# Mutations in a nanobody directed at a Thermoprotei RNA-binding protein

Target, an RNA-binding protein from Thermoprotei: MRIHQEEGIQTQRCGETSKEKITEKIHGRADVNIGKKGVTQEVVDEIKKRLEKEGLLKIKINKNIYVQEGISIDEFARILAQKTDSEVIDIRGRTIIIAKRK

Starting nanobody, numbered sequentially along its chain: QVQLVESGGGLVQAGGSLRLSCAASRRISSLFAMAWFRQAPGKEREFVAKIIWSGDTTTYGDSVKGRFTISRDKGKNTVYLQMDSLKPEDTAVYYCAASNEIGGKPRPENMQYWGQGTQVTVSS

Backbone model:
């Protein structure tokens, strides 16, 4: 499909599309749930694989995992992003949105 | 293959102090926490202290709380255990350990890397 309003399309496009994609993730279902077993190597590997394919993931976390370790959700997100070579885009309640690092 | 190497063990009189060090042979890329465990003759390996590598959160076993302090130097890939007010019941082999997984209790089976241990003997 040809876009004749390239500035207009780009105006609604890259900036708004990224915002729209993030907004869709915020309101959608989690892509990965981190349950009672915690952040195992298998969980890290799954997230990395899916980030390569999808670029953006919503992750829901059982709060006991980070509360039992005595860390905040913010610190948990930072550690998870480091382990998965990703960037933290959003943190809300017990959910984290991460993006593939460039 | 990460190697953890403890040092600083030895003989000390009750009431004395000792500082243990544990250096990693190379950076653990997914490191979450480092910990100290100890094992006295005829006993099971016991949790002593844990520090979250990226932060300042520390956790201590009940028998050492208030007397022992765990700390780390990220630039040297090293964790320390300052042991004050030592008692004969602190006599044990002290093991450094590291975890790259989040969510496990501070038990030996939840640690992915182990040192070979350093002897601490506290005489009365």
């Amino acid at each position: 499909m040809r876009i004749h309003q390239e500035e207009g399309i780009q105006t609604q496009r890259c900036g708004e599309t990224s915002k729209e994609k993030i907004t869709e993730k915020i309101h959608g279902r989690a892509d990965v749930n981190i349950g009672k077993k915690g952040v195992t190597q298998e969980v890290v590997d799954e997230i990395k694989k899916r980030l390569e394919k999808e670029g953006l993931l919503k992750i829901k976390i059982n709060k006991n995992i980070y509360v039992q370790e005595g860390i905040s959700i913010d610190e948990f997100a930072r550690i998870l992003a480091q382990k998965t070579d990703s960037e933290v885009i959003d943190i809300r309640g017990r959910t984290i949105i991460i993006a593939k690092r460039k | 293959q990460v190697q953890l190497v403890e040092s600083g063990g030895g003989l000390v009189q009750a009431g004395g102090s000792l500082r243990l060090s544990c250096a990693a042979s190379r950076r653990i890329s997914s490191l979450f926490a480092m910990a100290w465990f100890r094992q006295a003759p005829g006993k099971e390996r016991e949790f002593v202290a844990k520090i979250i590598w990226s932060g300042d959160t520390t956790t201590y076993g009940d028998s050492v709380k208030g007397r022992f302090t765990i700390s780390r130097d990220k630039g040297k890939n090293t964790v320390y255990l300052q042991m004050d007010s030592l008692k004969p019941e602190d006599t044990a082999v002290y093991y450094c350990a590291a975890s790259n997984e989040i969510g496990g209790k501070p038990r030996p089976e939840n640690m992915q890397y182990w040192g070979q241990g350093t002897q601490v003997t506290v005489s009365s």

All structures and outcomes here were computed, and none was measured by experiment.

## S29H/F32L

S29H/F32L, in CDR1, lowered predicted affinity. Ser29 had only grazed target Gln82, whereas Phe32 had packed against target Glu69 and Ile79. The mutant could not be placed reliably. Leucine may have covered that surface less well than an aromatic ring, although His29 could also have been responsible.

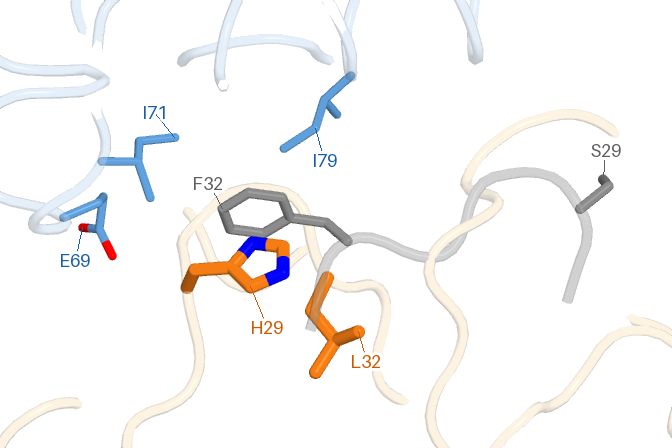
S29H/F32L is shown with target Glu69, Ile71 and Ile79, with old side chains gray, new ones orange and target residues blue. These views use one predicted model apiece and draw its polar contacts as dashes; the discussion ignores those that don't recur across predictions.

## I52V/T57S/G104N

Predicted affinity rose with I52V/T57S/G104N, and this design became the parent. In CDR2, the shorter Val52 packed against target Ile71, which Ile52 had only brushed. Ser57 exchanged threonine's packing on target Gly70 for a hydrogen bond to the target Glu69 backbone. Asn104, in CDR3, remained peripheral. A closer CDR2 fit was plausible, but no mutation could be credited individually.

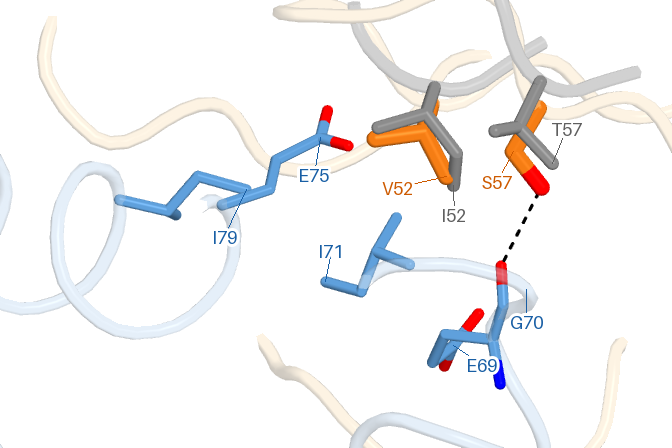
I52V and T57S are shown near target Glu69, Gly70 and Ile71.

## G103R

G103R was predicted to be very harmful. In CDR3, the Gly103 backbone had hydrogen-bonded to target Glu69; with arginine, no convincing complex emerged. Glycine permits unusual backbone angles, so the loop in this parent may have needed its flexibility.

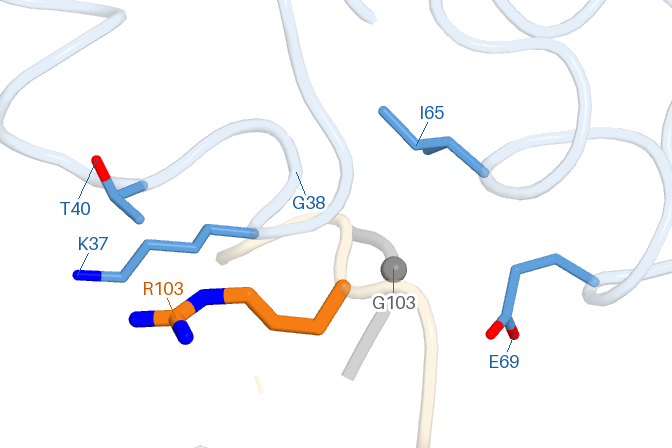
G103R is shown with target Lys37, Thr40 and Glu69.

## S30K/S57H/I102T

With S30K/S57H/I102T, predicted affinity fell steeply and the binding mode became uncertain. The Ser30 backbone had bonded to target Lys83, and Ser57 to the target Glu69 backbone. Ile102 had shared a backbone hydrogen bond with target Val39 while packing against target Val39, Phe76 and Lys83. Polar threonine probably suited that largely hydrophobic patch poorly, and Lys30 may have repelled target Lys83.

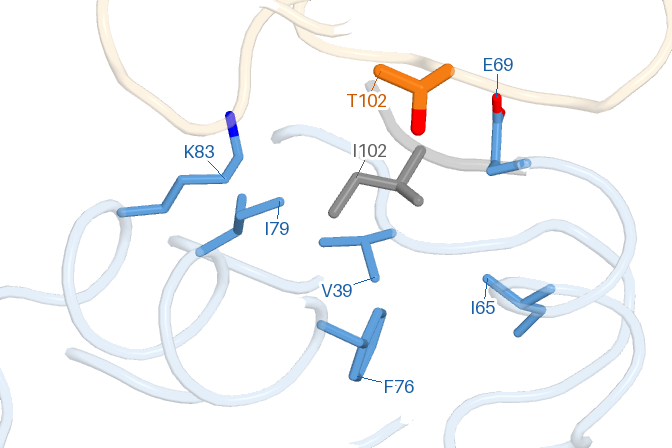
I102T, laid onto the parent's pose, is shown with target Val39, Phe76 and Lys83.

## W53M

W53M was predicted to be helpful and was carried forward. Neither tryptophan nor methionine at this CDR2 position touched the target consistently, so the contacts did not explain the gain.

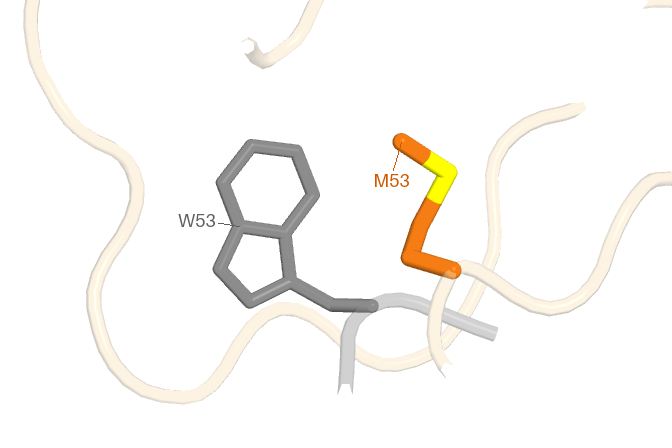
W53M is shown with no target residue close enough to draw.

## E101Y/G103K

The CDR3 pair E101Y/G103K gave much lower predicted affinity. Glu101 had rested on target Thr40 and hydrogen-bonded to the target Gln41 backbone, while Gly103 had bonded to target Glu69. No dependable pose remained. Losing the carboxylate, a good hydrogen-bond acceptor, may have compounded a loss of loop flexibility.

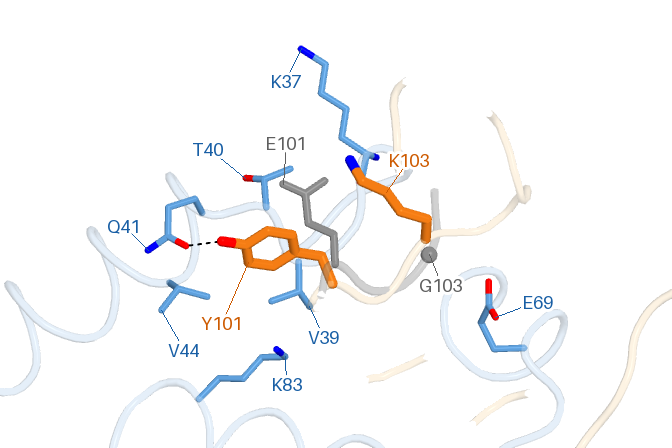
E101Y/G103K is shown with target Thr40, Gln41 and Glu69.

## G103R with Met53

G103R, now in the Met53 parent, was again predicted to be strongly harmful. The complex was too uncertain to establish whether the backbone bond to target Glu69 survived. The CDR2 change had evidently not helped CDR3 accommodate arginine.

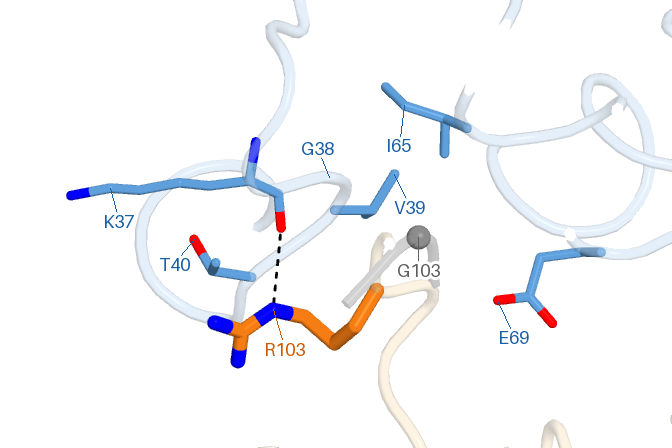
G103R is shown with target Lys37, Val39, Thr40 and Glu69.

## G103L

Predicted affinity was also far lower for G103L. Replacing the glycine that bonded to target Glu69 again left the pose unresolved. Because leucine is neutral, the difficulty in this loop probably involved shape more than charge.

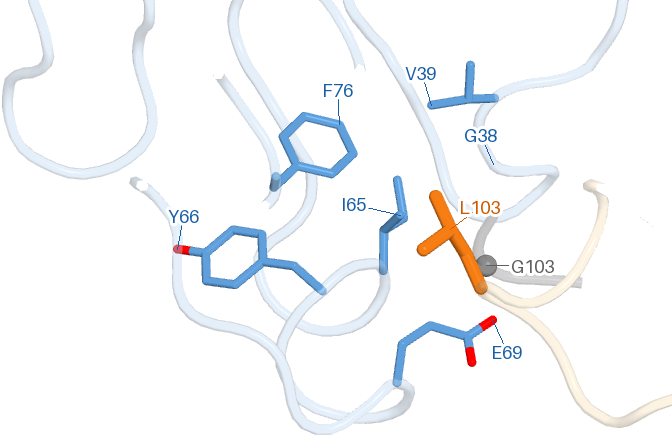
G103L, laid onto the parent's pose, is shown with target Val39, Ile65, Glu69 and Phe76.

## K50R/G103V

K50R/G103V reduced predicted affinity sharply. Lys50 in CDR2 had formed a salt bridge with target Glu69, the residue also held by Gly103, and the mutant found no reliable pose. Arginine preserved the charge, but its effect could not be separated from that of branched valine in an already sensitive loop.

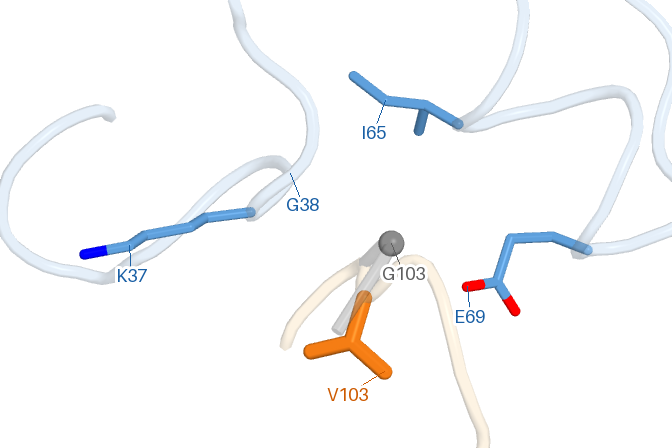
G103V is shown with target Lys37, Gly38, Ile65 and Glu69.

## S57R/N100E

S57R/N100E was predicted to be very harmful. Arg57 lay against target Gly70 but lacked serine's hydrogen bond to the target Glu69 backbone. Glu100 in CDR3 kept asparagine's backbone bond to target Lys83, and binder Ser54 gained packing on target Ile79. These modest shifts did not readily explain so large a drop, although both mutations introduced charges that can be costly to bury.

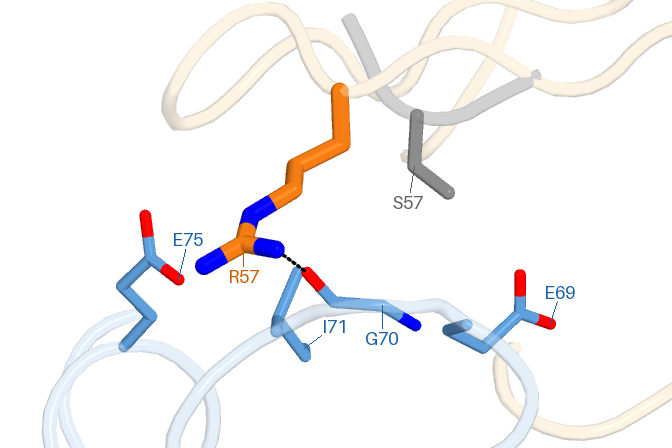
S57R is shown with target Glu69, Gly70, Ile71 and Glu75.

## S57R/G103Y/N104G

For S57R/G103Y/N104G, predicted affinity was much lower. Ser57 and Gly103 had both bonded to target Glu69, while Asn104 had only skimmed target Lys37 and Glu69. The mutant had no well-defined placement. Either bulky newcomer, Arg57 or Tyr103, might have crowded this region, obscuring any effect of Gly104.

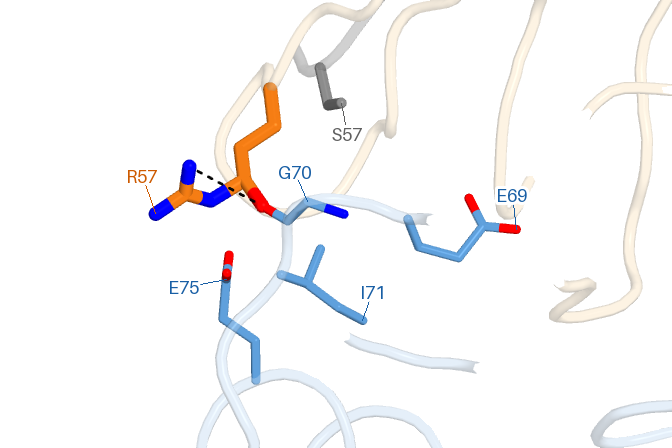
S57R is shown beside target Glu69, Gly70 and Ile71.

## F32L/N100R/N104K

F32L/N100R/N104K was predicted to be severely harmful, and no credible pose was found. Phe32 had covered target Glu69, Ile71 and Ile79. Asn100 had bonded through its backbone to target Lys83, and Asn104 had lain near target Lys37. Besides removing the ring, the mutations may therefore have brought positive charges close to two lysines.

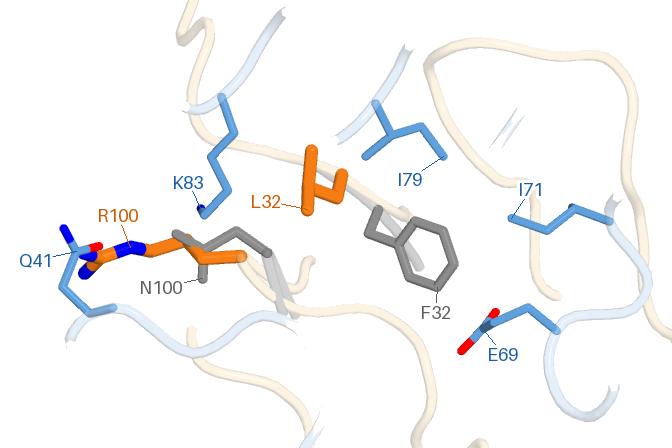
F32L and N100R are shown with target Glu69, Ile71, Ile79 and Lys83.

## V52Y/S54N/E101H

A large fall in predicted affinity followed V52Y/S54N/E101H. In this parent Val52 had lightly touched target Glu69 and Ile71, Ser54 had hydrogen-bonded to target Glu75, and Glu101 had engaged target Thr40 and Gln41. The mutant's placement was uncertain. All three side chains grew bulkier, which may have disturbed both CDR2 and CDR3.

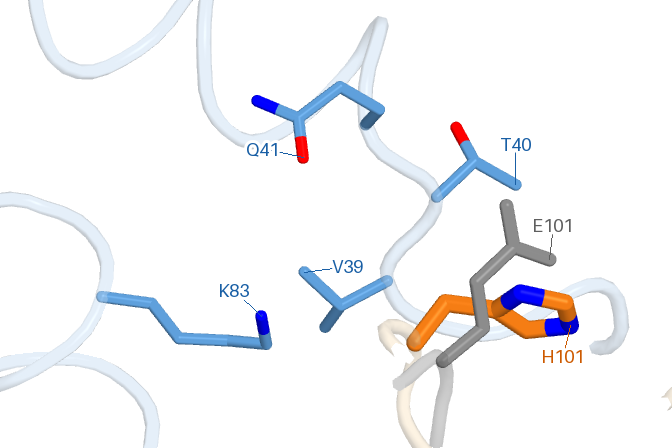
E101H is shown with target Val39, Thr40, Gln41 and Lys83.

## G103R/N104G

G103R/N104G raised predicted affinity and became the parent. Arg103 kept the backbone bond to target Glu69, added a hydrogen bond to the target Lys37 backbone and packed on target Thr40. Gly104 made its own backbone bond to target Glu69, which Asn104 had barely reached. Binder Val52 and Ile102 gained packing on target Ile71 and Glu69, respectively, and the binder Lys105 backbone bonded to target Gln68.

G103R alone had been predicted to be very harmful in the same parent, so arginine's effect depended on its neighbor. Glycine at 104 probably supplied the flexibility that let it reach the target.

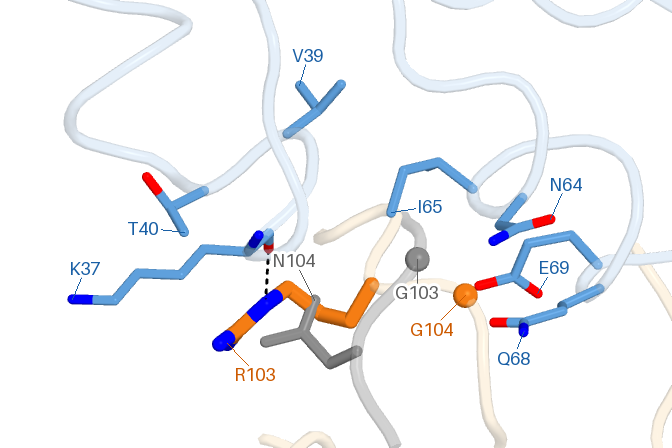
G103R/N104G is shown with target Lys37, Thr40, Gln68 and Glu69.

## S57T/N110Y

S57T/N110Y was predicted to be helpful and was retained. In this parent Ser57 had only grazed target Gly70, Ile71 and Glu75. Threonine, with its extra methyl group, packed against Gly70 and Ile71, and binder Arg103 gained packing on target Lys37. Position 110 in CDR3 made no persistent contact as either residue, so Thr57 offered the more direct explanation, though it was not tested alone.

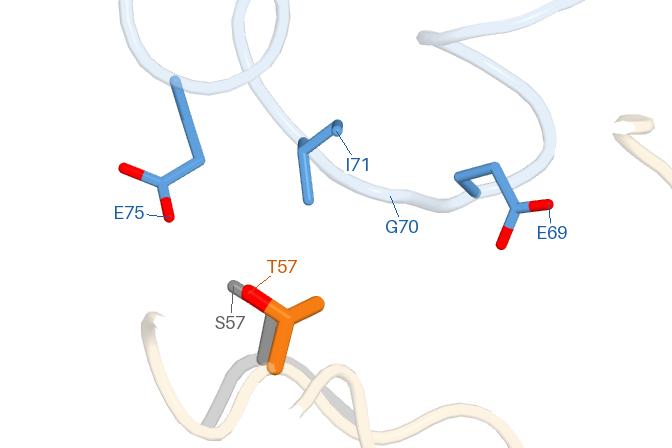
S57T is shown with target Glu69, Gly70, Ile71 and Glu75.

## S30Q/F32E

Predicted affinity dropped greatly with S30Q/F32E, and the pose was no longer trustworthy. Ser30 had bonded through its backbone to target Lys83, and Phe32 had packed on target Glu69, Ile71 and Ile79. A carboxylate was probably a poor match for an acidic residue and two isoleucines, though Gln30 may have contributed.

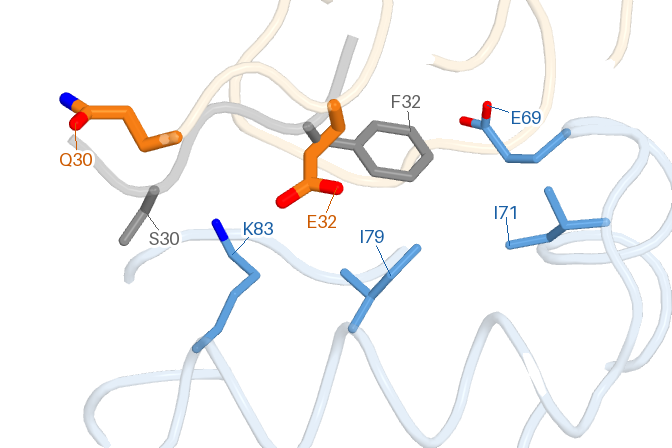
S30Q/F32E is shown with target Glu69, Ile71, Ile79 and Lys83.

## F32N/R103K

F32N/R103K gave far lower predicted affinity. Asn32 hydrogen-bonded to target Glu69 but lost the ring's packing. Lys103 only brushed the target, losing arginine's packing and its bonds to target Lys37 and Glu69. Binder Thr57, Ile102 and Lys105 lost packing on target Ile71, Lys83 and Gln68, respectively. New contacts from binder Lys50 to the target Glu69 backbone and from Ile102 to target Ile79 apparently did not compensate. Positive charge alone seemed insufficient to replace arginine's broad guanidinium group.

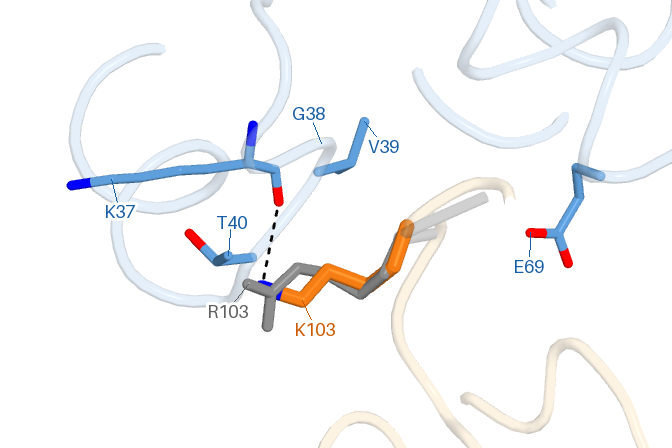
R103K is shown with target Lys37, Thr40 and Glu69.

## What the predictions favored

The best design came from S57T/N110Y, with a confidently modelled interface and much higher predicted affinity than the start. Positions 57 and 104 had reverted, leaving I52V/W53M/G103R/N110Y.

Final nanobody: QVQLVESGGGLVQAGGSLRLSCAASRRISSLFAMAWFRQAPGKEREFVAKIVMSGDTTTYGDSVKGRFTISRDKGKNTVYLQMDSLKPEDTAVYYCAASNEIRGKPRPEYMQYWGQGTQVTVSS

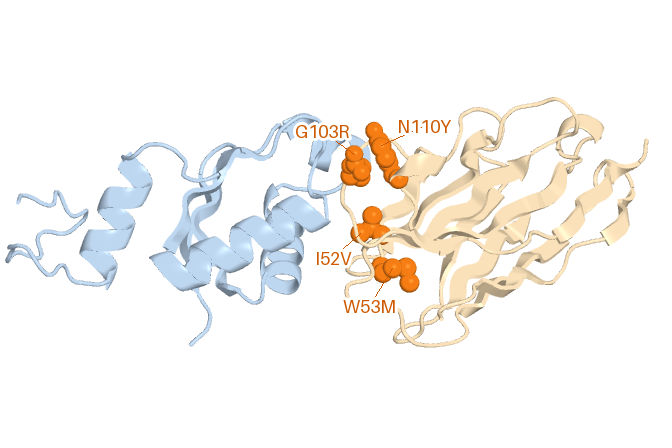
The final complex is shown with the target pale blue, the binder pale orange and side chains that differ from the start as orange spheres.

The predictions favored a binder that surrounded target Glu69, with a salt bridge from Lys50 and backbone hydrogen bonds from Arg103 and Gly104. Arginine at 103, reaching target Lys37 and Thr40, was favored only when glycine followed it.

Hydrophobic contact came from aromatic Phe32 on target Ile71 and Ile79, aliphatic Ile102 on target Val39 and Phe76, and compact Val52 and Thr57 on target Ile71. Polar Ser54 and Glu101 bonded to target Glu75 and the Gln41 backbone, respectively. The binder backbone added bonds from positions 30 and 100 to target Lys83, 102 to Val39, and 105 to Gln68. Met53 and Tyr110 had no clear contact role.

The predictions argued most directly against replacing Gly103 while Asn104 was present. With less certainty, because the mutations came in groups, they also disfavored removing the Phe32 ring, making position 102 polar, replacing Glu101, enlarging the small CDR2 side chains at 52, 54 and 57 beyond those tolerated here, and adding positive charge near target Lys83.